# Mutating an antibody Fv against a DUF433 protein

The target was a DUF433 domain-containing protein from unclassified Bacteroidota, possibly one domain of a longer chain.

Target sequence: MEILEQNVPLRTDDRGVVRVGNTRVLFELVVRSYLQGHTPEEIVRQYSTLELADVYGALAYFLQHRDQVEEYLEQREEQAAEVRRKLDEAGAAVEVEISLGPHS

Starting antibody: VH: EVQLVQSGAEVKKPGSSVKVSCKASGYTSIDIVSHWVRQAPGQGLEWIGEIQLTLGLTNYNQKFKDRATLTVDKSTSTAYMELSSLRSEDTAVYYCARLYFDVETGSLIDIWGQGTLVTVSS VL: DIQMTQSPSSVSASVGDRVTITCKASQGIDDKLAWYQQKPGKSPKLLIYAADNLQSGVPSRFSDSGSGTDFTLTISSLQPEDFATYFCQQLYDTPYTFGGGTKVEIK

Here is the predicted structure of the unmutated complex.
């Protein structure tokens, strides 16, 4: 049997935000759901646009690169916290695309 | 405040490789993507690819996927673009660019290197 | 790949003229369009990203409009420093393709 190379199912957008597969689902949401004890199958039910193989591939990347992914998650939290603070100061509605939920 | 300084001009023979460096001077705390773009003399802009600086994830324009390699050395804040199997039509100015979202202003900020002329001739 | 069709390829205009440049995407790109100015021998410089997000230091005579597939850059009153080449770029999906450019020249 020939073992073929496979692409990591993670895509970076124009602002450096990483999403899973060909979906808009944020990488950090999949990782956090996994860390809360959800299986890949449960994660697909939670985020129905995901393909199961892409969830397994994304989590495999996380498990193989834990330090870099944890750094990424911290950066995403910092970005989301700063946006939230700026919106609170301005009294504005939530219009920013950073760190939004699974239905983006 | 943040500047991108690219390596110097290169003259290459067909079939060889070139590796262009792009070093950031100054600091930003925001994680960003390093893009690579080229411009042949008198021509428009062509996107080569990108690398996400924290995760090392790359995306390539399919035109270059078999010949281009993007890397980053996070310890020196230096991104690299290597292009192999050079042809005369690869003669261009090669730019690195970083795009980042400035939360304070709510704007996308672009920072461009000065460009690196790569000339491919016999 | 998303193709970006930019028109006109050049325009000859006088100081004070209104100049309009268009970009058409081969598919919907939401508002993820950037406009760049490039002067000879220089790197591109971002003018506007994602409608109404004029970059710091860019004069208010620059504006854009559109969403989906059809986008327009307008210079309301052309100034001497605006003679340059302008490019659009979609930032919706990789490869992040550019339009062919529009050279704005002195009449």
């Amino acid at each position: 049997m020939e073992i073929l190379e496979q692409n990591v199912p993670l895509r970076t957008d124009d602002r450096g935000v990483v999403r899973v597969g060909n979906t808009r689902v944020l990488f950090e949401l999949v990782v956090r759901s996994y860390l809360q004890g959800h299986t890949p199958e449960e994660i697909v039910r939670q985020y129905s646009t995901l393909e199961l193989a892409d969830v397994y591939g994304a989590l495999a990347y996380f498990l193989q690169h834990r330090d870099q992914v944890e750094e990424y998650l911290e950066q995403r939290e910092e970005q989301a916290a700063e946006v939230r603070r700026k919106l609170d100061e301005a009294g504005a509605a939530v219009e920013v695309e950073i760190s939004l939920g699974p239905h983006s | 405040e943040v500047q991108l300084v690219q390596s110097g001009a290169e003259v290459k023979k067909p079939g060889s490789s070139v590796k262009v460096s792009c070093k950031a001077s100054g600091y930003t705390s925001i994680d960003i993507v390093s893009h690579w773009v080229r411009q042949a003399p008198g021509q428009g802009l062509e996107w080569i690819g990108e690398i996400q600086l924290t995760l090392g994830l790359t995306n390539y324009n399919q035109k270059f996927k078999d010949r281009a390699t993007l890397t980053v050395d996070k310890s020196t804040s230096t991104a690299y673009m290597e292009l192999s199997s050079l042809r005369s039509e690869d003669t261009a100015v090669y730019y690195c660019a970083r795009l980042y979202f400035d939360v304070e202003t709510g704007s996308l900020i672009d920072i461009w290197g000065q460009g690196t002329l790569v000339t491919v001739s016999s | 790949d998303i193709q970006m069709t930019q028109s006109p390829s050049s325009v000859s205009a006088s100081v004070g003229d209104r100049v309009t440049i268009t970009c058409k995407a081969s598919q919907g790109i939401d508002d993820k369009l950037a406009w760049y100015q490039q002067k000879p021998g220089k790197s591109p410089k971002l003018l506007i990203y994602a409608a109404d997000n004029l970059q710091s230091g860019v004069p208010s005579r620059f504006s854009d409009s559109g969403s989906g597939t059809d986008f327009t850059l307008t210079i309301s009153s052309l100034q001497p420093e605006d003679f340059a080449t302008y490019f659009c770029q979609q930032l919706y999906d990789t490869p992040y393709t550019f339009g062919g450019g529009t050279k704005v020249e002195i009449k």

The site combined a strand-and-loop segment, target L10 to V18, with a helical surface that included target F27, Y61 and residues from Q68 to K86. Numbering is sequential along each chain, not by an antibody scheme. All structures and binding changes were computational predictions, and none was confirmed by measurement.

## 1. VH Q52Y/E104Q/T105E

VH Q52Y/E104Q/T105E greatly underperformed the starting design in silico. Originally, VH Q52 rested against target T12, VH E104 made a backbone hydrogen bond to target K86, and VH T105 grazed that lysine. The mutant could not be placed reliably, so its contacts were unknown and no single mutation could be blamed.

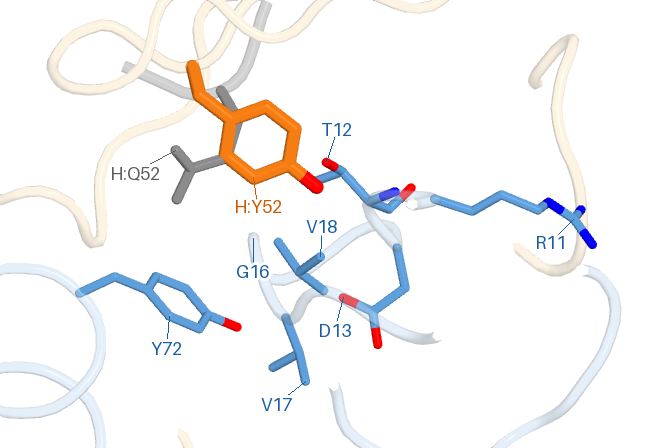
VH Q52Y overlaid on the earlier pose near target T12, V18 and Y72, with the old side chain gray, the new one orange and target residues blue. Only one of the repeated predictions is pictured each time, with dashes for its possible hydrogen bonds; the description keeps to bonds found in a majority of the models.

## 2. VH Q52K

The predicted effect of VH Q52K was strongly negative. Replacing this CDR-H2 glutamine alone left the antibody without a dependable binding pose. Its place beside target T12 may suit a neutral amide better than a longer, charged side chain.

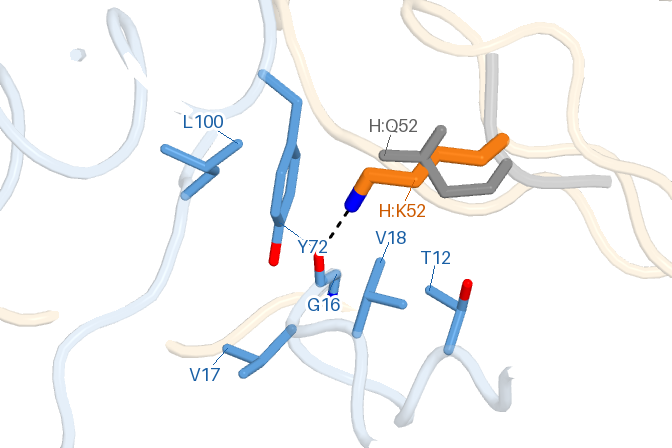
VH Q52K beside target T12, G16, V18 and Y72.

## 3. VH E104P/L108P

VH E104P/L108P outperformed the starting design in silico and became the current lead. In CDR-H3, VH P104 traded a backbone hydrogen bond to target K86 for packing against target E82 and K86. VH position 108 lost a faint contact with target D14, while VH G106 gained a backbone hydrogen bond to target R15. Proline restricts the backbone and may have favored a useful loop shape.

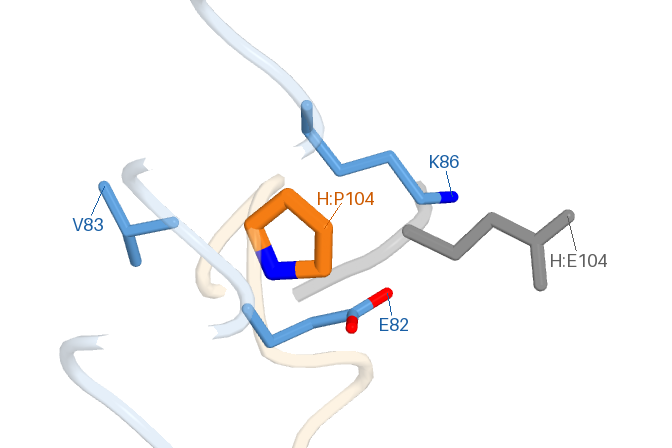
VH E104P near target E82, V83 and K86, with the old binder overlaid on the new pose.

## 4. VH F101R

VH F101R underperformed the current lead in silico. The CDR-H3 phenylalanine had packed against target R15, which the new arginine hardly reached, and the VH G106 bond to that residue disappeared. New contacts from VH V33 and H35 did not compensate. Exchanging an aromatic ring for a positive charge near a target arginine was probably unfavorable.

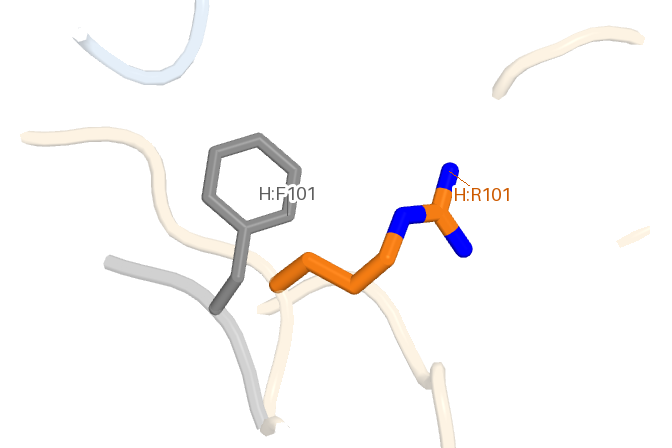
VH F101R, with the old binder overlaid on the new pose and no target residue close enough to draw.

## 5. VH I30Y/T54Y

For VH I30Y/T54Y, the predicted effect was large and negative. VH Y30 in CDR-H1 made fuller contact with target Q79. VH Y54 in CDR-H2 still lay against target E71, Y72 and Q75, but lacked threonine's hydrogen bond to Q75. The VH G106 bond to target R15 also vanished. Lost bonds or added bulk could explain the result, although neither mutation was tested alone.

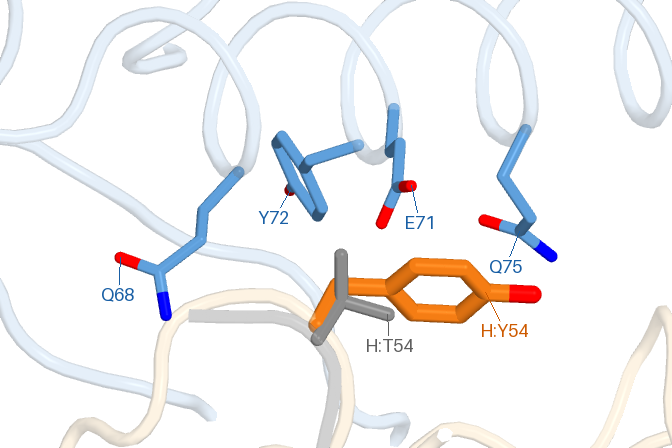
VH T54Y against target Q68, E71, Y72 and Q75.

## 6. VH G56L/V103L

VH G56L/V103L had a positive predicted effect, and both mutations were carried forward. The contacts did not explain why. VH position 56 in CDR-H2 had no stable target contact before or after. In CDR-H3, VH L103 kept valine's contact with target Q79 but not E82, and the VH G106 bond to target R15 was lost.

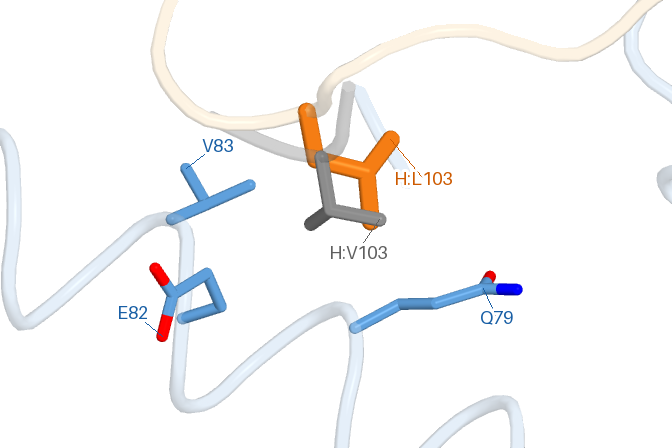
VH V103L beside target Q79, E82 and V83.

## 7. VL K32H

In silico, VL K32H outperformed the current lead and replaced it. The CDR-L1 lysine had formed a salt bridge with target D14 but also sat near the positive target R15. Histidine, shorter and mostly neutral, only brushed D14, so relief of repulsion may have outweighed the lost bridge.

Contacts also changed elsewhere. VH L99 met target R15, VH F101 switched from target R15 to Q79, and VH I30 reached target E78. VH L103 left target Q79, and VL Y49 lost its hydrogen bond to target D14.

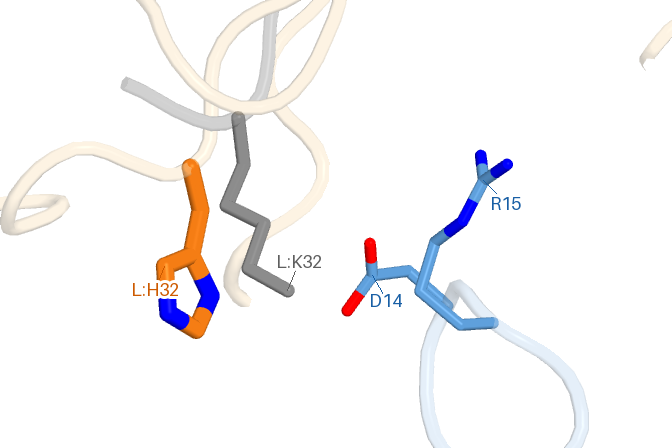
VL K32H beside target D14 and R15.

## 8. VH Y100F

The predicted effect of VH Y100F was neutral, and it was not kept. Neither ring made lasting target contact from this CDR-H3 position, suggesting that the hydroxyl mattered little. VL Y49 regained its hydrogen bond to target D14 without evident benefit.

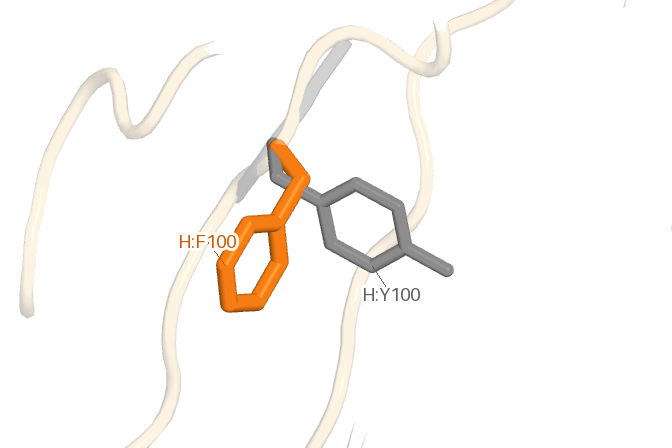
VH Y100F, with no target residue close enough to draw.

## 9. VH Q52R/L103V/D110T

VH Q52R/L103V/D110T underperformed the current lead in silico by a wide margin. VH Q52 had nestled among target T12, V18 and Y72. Arginine added hydrogen bonds to target T12 and the G16 backbone, but the pose shifted and VH T54 lost its packing against target Q75. In CDR-H3, VH V103 gave up contact with target E78, and VH T110 lacked aspartate's salt bridge to target R15. Given the Q52K result, the long, charged arginine was a plausible cause.

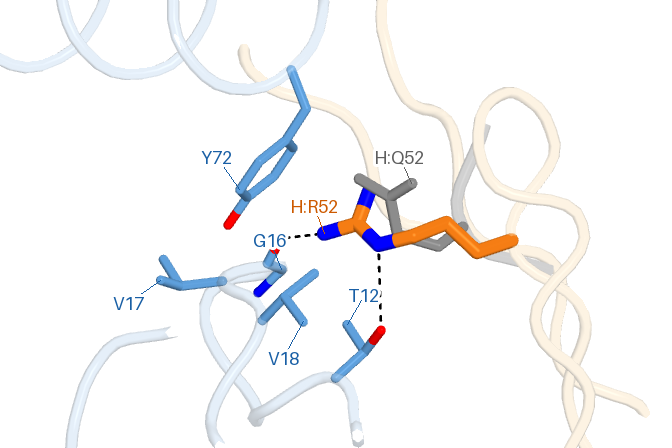
VH Q52R among target T12, G16, V18 and Y72.

## 10. VH G106Y

VH G106Y had a strongly negative predicted effect. This CDR-H3 glycine had lightly touched target E82, V83 and K86, whereas tyrosine lay against target R15. Packing of VH I30 with target Q75 and of VH V33 with target G16 was lost. The loop may depend on glycine's small size or backbone freedom.

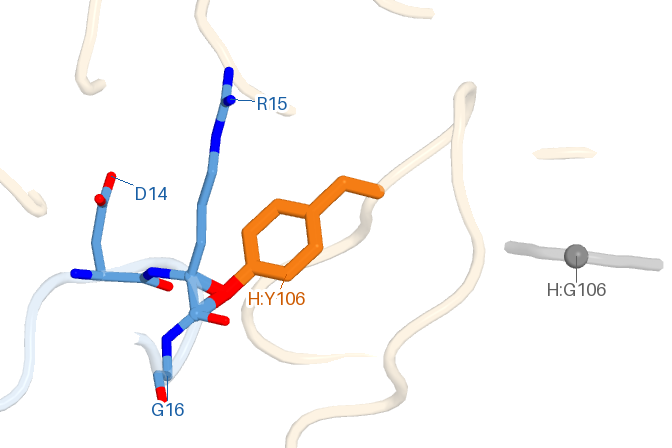
VH G106Y near target D14, R15 and G16, with the old binder overlaid on the new pose.

## 11. VH I32L/T105L/D110L

With VH I32L/T105L/D110L, the predicted effect was positive, and the mutant became the current lead. In CDR-H1, isoleucine's packing against target G16 gave way to glancing contacts with target R15, G16 and Q79. VH position 105 still only skimmed target K86, and VH L110 lost the salt bridge to target R15. These contacts did not account for the gain, but the bridge appeared dispensable.

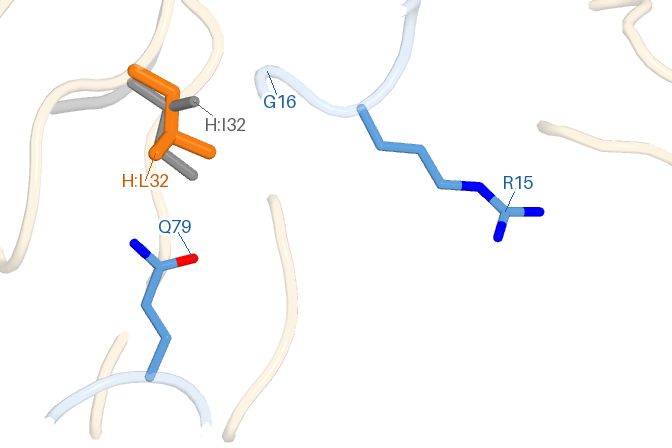
VH I32L near target R15, G16 and Q79.

## 12. VH L103H

VH L103H underperformed the current lead in silico. Leucine had rested on target E78, while histidine found no stable partner. VH P104 and L105 picked up contacts with target E78 and E82, but VH I30 and F101 lost theirs. An aliphatic side chain may fit the carbon stems of these glutamates better than a polar ring.

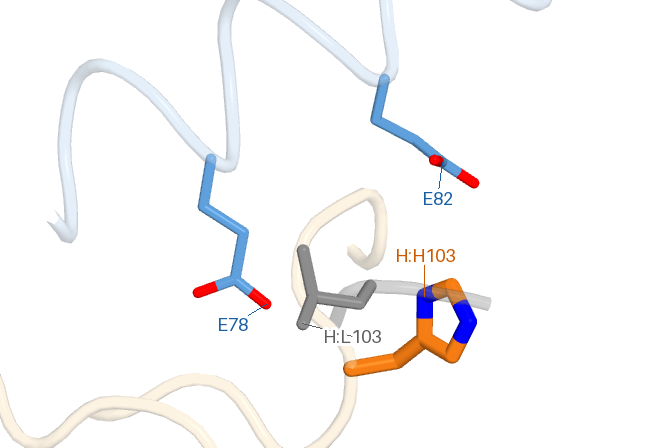
VH L103H near target E78 and E82.

## 13. VH P104E

The reversion VH P104E roughly matched the current lead in silico, so proline stayed. Both residues made a backbone hydrogen bond to target K86, which needs no particular side chain. This hinted that VH L108P mattered more in mutant 3, although the surrounding sequence had since changed.

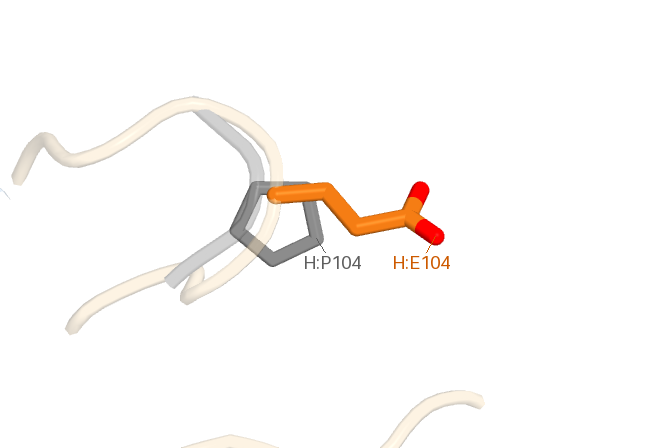
VH P104E, with no target residue close enough to draw.

## 14. VH L103V

VH L103V had a neutral predicted effect and was not adopted. Packing moved from target E78 to E82, one helical turn away, and either aliphatic residue seemed adequate. That pointed indirectly to VH G56L as the useful part of mutant 6.

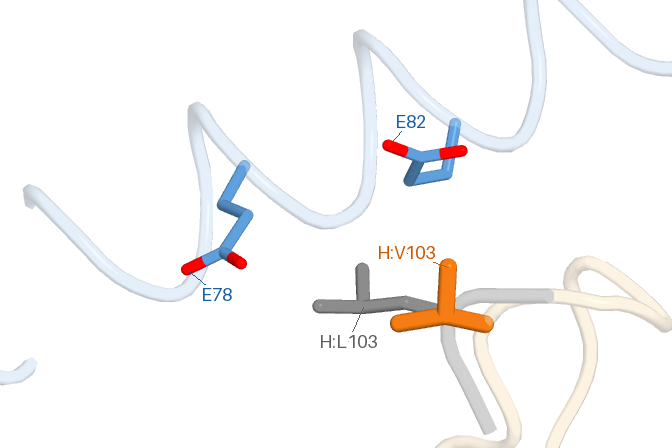
VH L103V beside target E78 and E82.

## 15. VH L105T

VH L105T performed about as well as the current lead in silico, and leucine was retained. Both side chains only grazed target K86. The gain in mutant 11 therefore more likely came from VH I32L, D110L or both.

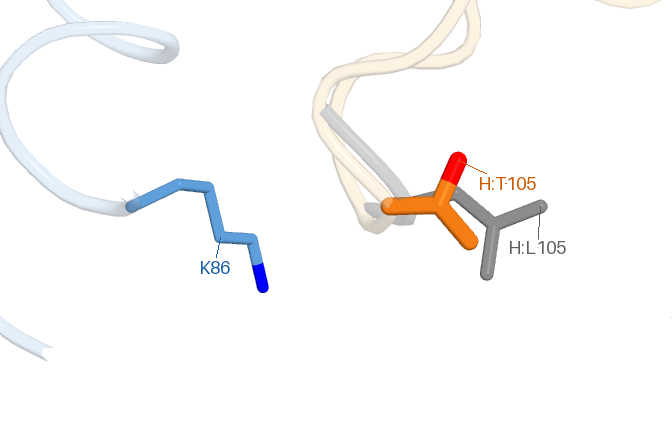
VH L105T near target K86.

## 16. VH L32N/E50D/G106E

The predicted effect of VH L32N/E50D/G106E was negative. VH N32 gained a hydrogen bond to the target R15 backbone, while VH position 50 in CDR-H2 stayed in marginal contact with target T12. VH E106 brushed target V83, K86 and E97, and VH F101 and L103 lost their packing against target E82 and E78, respectively. Replacing glycine may again have disturbed CDR-H3, but the mutations were not separated.

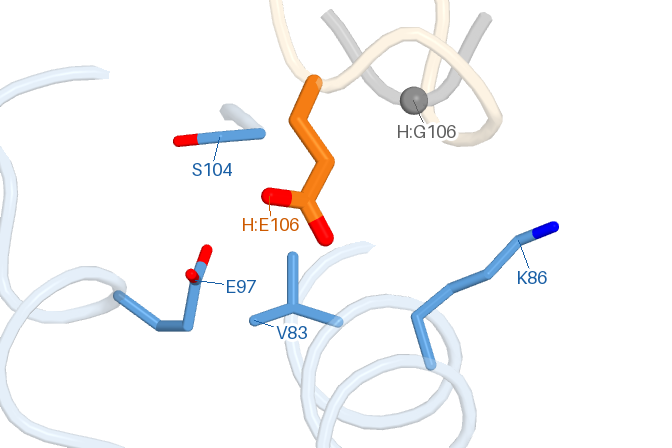
VH G106E near target V83, K86 and E97, with the old binder overlaid on the new pose.

## 17. VH L103V/P104E

VH L103V/P104E left predicted binding essentially unchanged and was not kept. VH V103 lay against target E82 instead of E78, and VH E104 only skimmed target R85 and K86, without the backbone hydrogen bond. Like the single reversions, the pair suggested some tolerance in this part of CDR-H3.

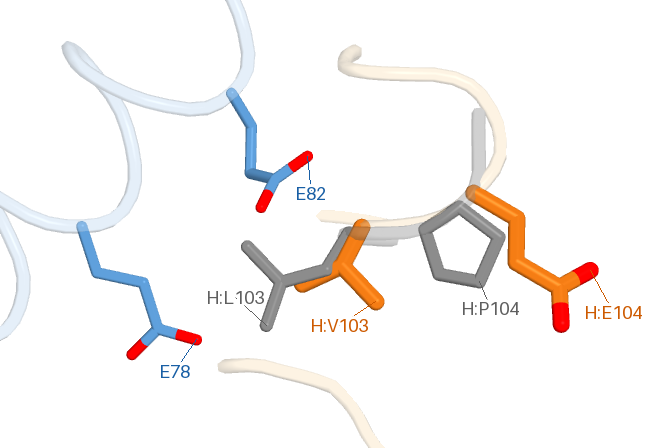
VH L103V/P104E near target E78 and E82.

## The final design and what the target favors

Mutant 11 was the best design overall and far outperformed the start in silico. It carried VH I32L/G56L/V103L/E104P/T105L/L108P/D110L and VL K32H.

Final antibody: VH: EVQLVQSGAEVKKPGSSVKVSCKASGYTSIDLVSHWVRQAPGQGLEWIGEIQLTLLLTNYNQKFKDRATLTVDKSTSTAYMELSSLRSEDTAVYYCARLYFDLPLGSPILIWGQGTLVTVSS VL: DIQMTQSPSSVSASVGDRVTITCKASQGIDDHLAWYQQKPGKSPKLLIYAADNLQSGVPSRFSDSGSGTDFTLTISSLQPEDFATYFCQQLYDTPYTFGGGTKVEIK

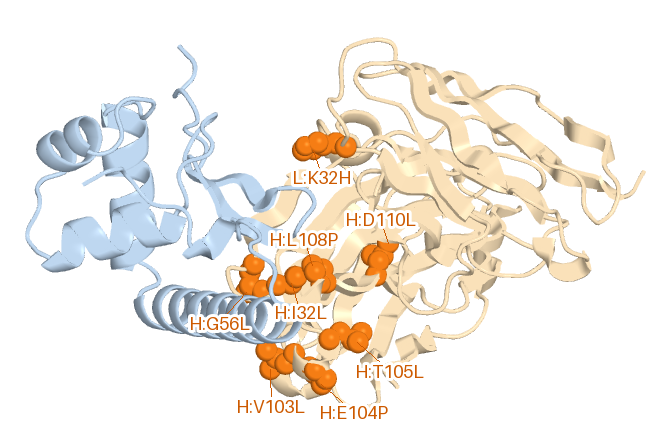
The final complex, with the target pale blue, the binder pale orange and side chains that differ from the start as orange spheres.

The predictions favored preserving the CDR-H2 core. Hydrophobic VH L55 and L57 together covered target L10, V18, F27, Y61, V69 and Y72. Neutral VH Q52 fitted against target T12 and V18, and small, polar VH T54 hydrogen-bonded to target Q75. Nearby, framework VH K74 paired with target E71.

Around this core, they favored nonpolar packing. VH I30, aromatic F101 and an aliphatic residue at VH 103 lined the target helix from Q75 to V83. VH L99, VL L91 and hydrogen-bonding VL Y49 held target D14 and R15, beside which histidine was preferred to lysine at VL 32. VH L56 and P108 arrived in favorable combinations without steady target contact, while VH 104 and 105 tolerated reversion.

The predictions argued against long or bulky residues at VH 52, arginine at VH 101, histidine at VH 103, paired tyrosines at VH 30 and 54, and replacing VH G106. An extra hydrogen bond or salt bridge was not in itself a reliable sign of better predicted binding.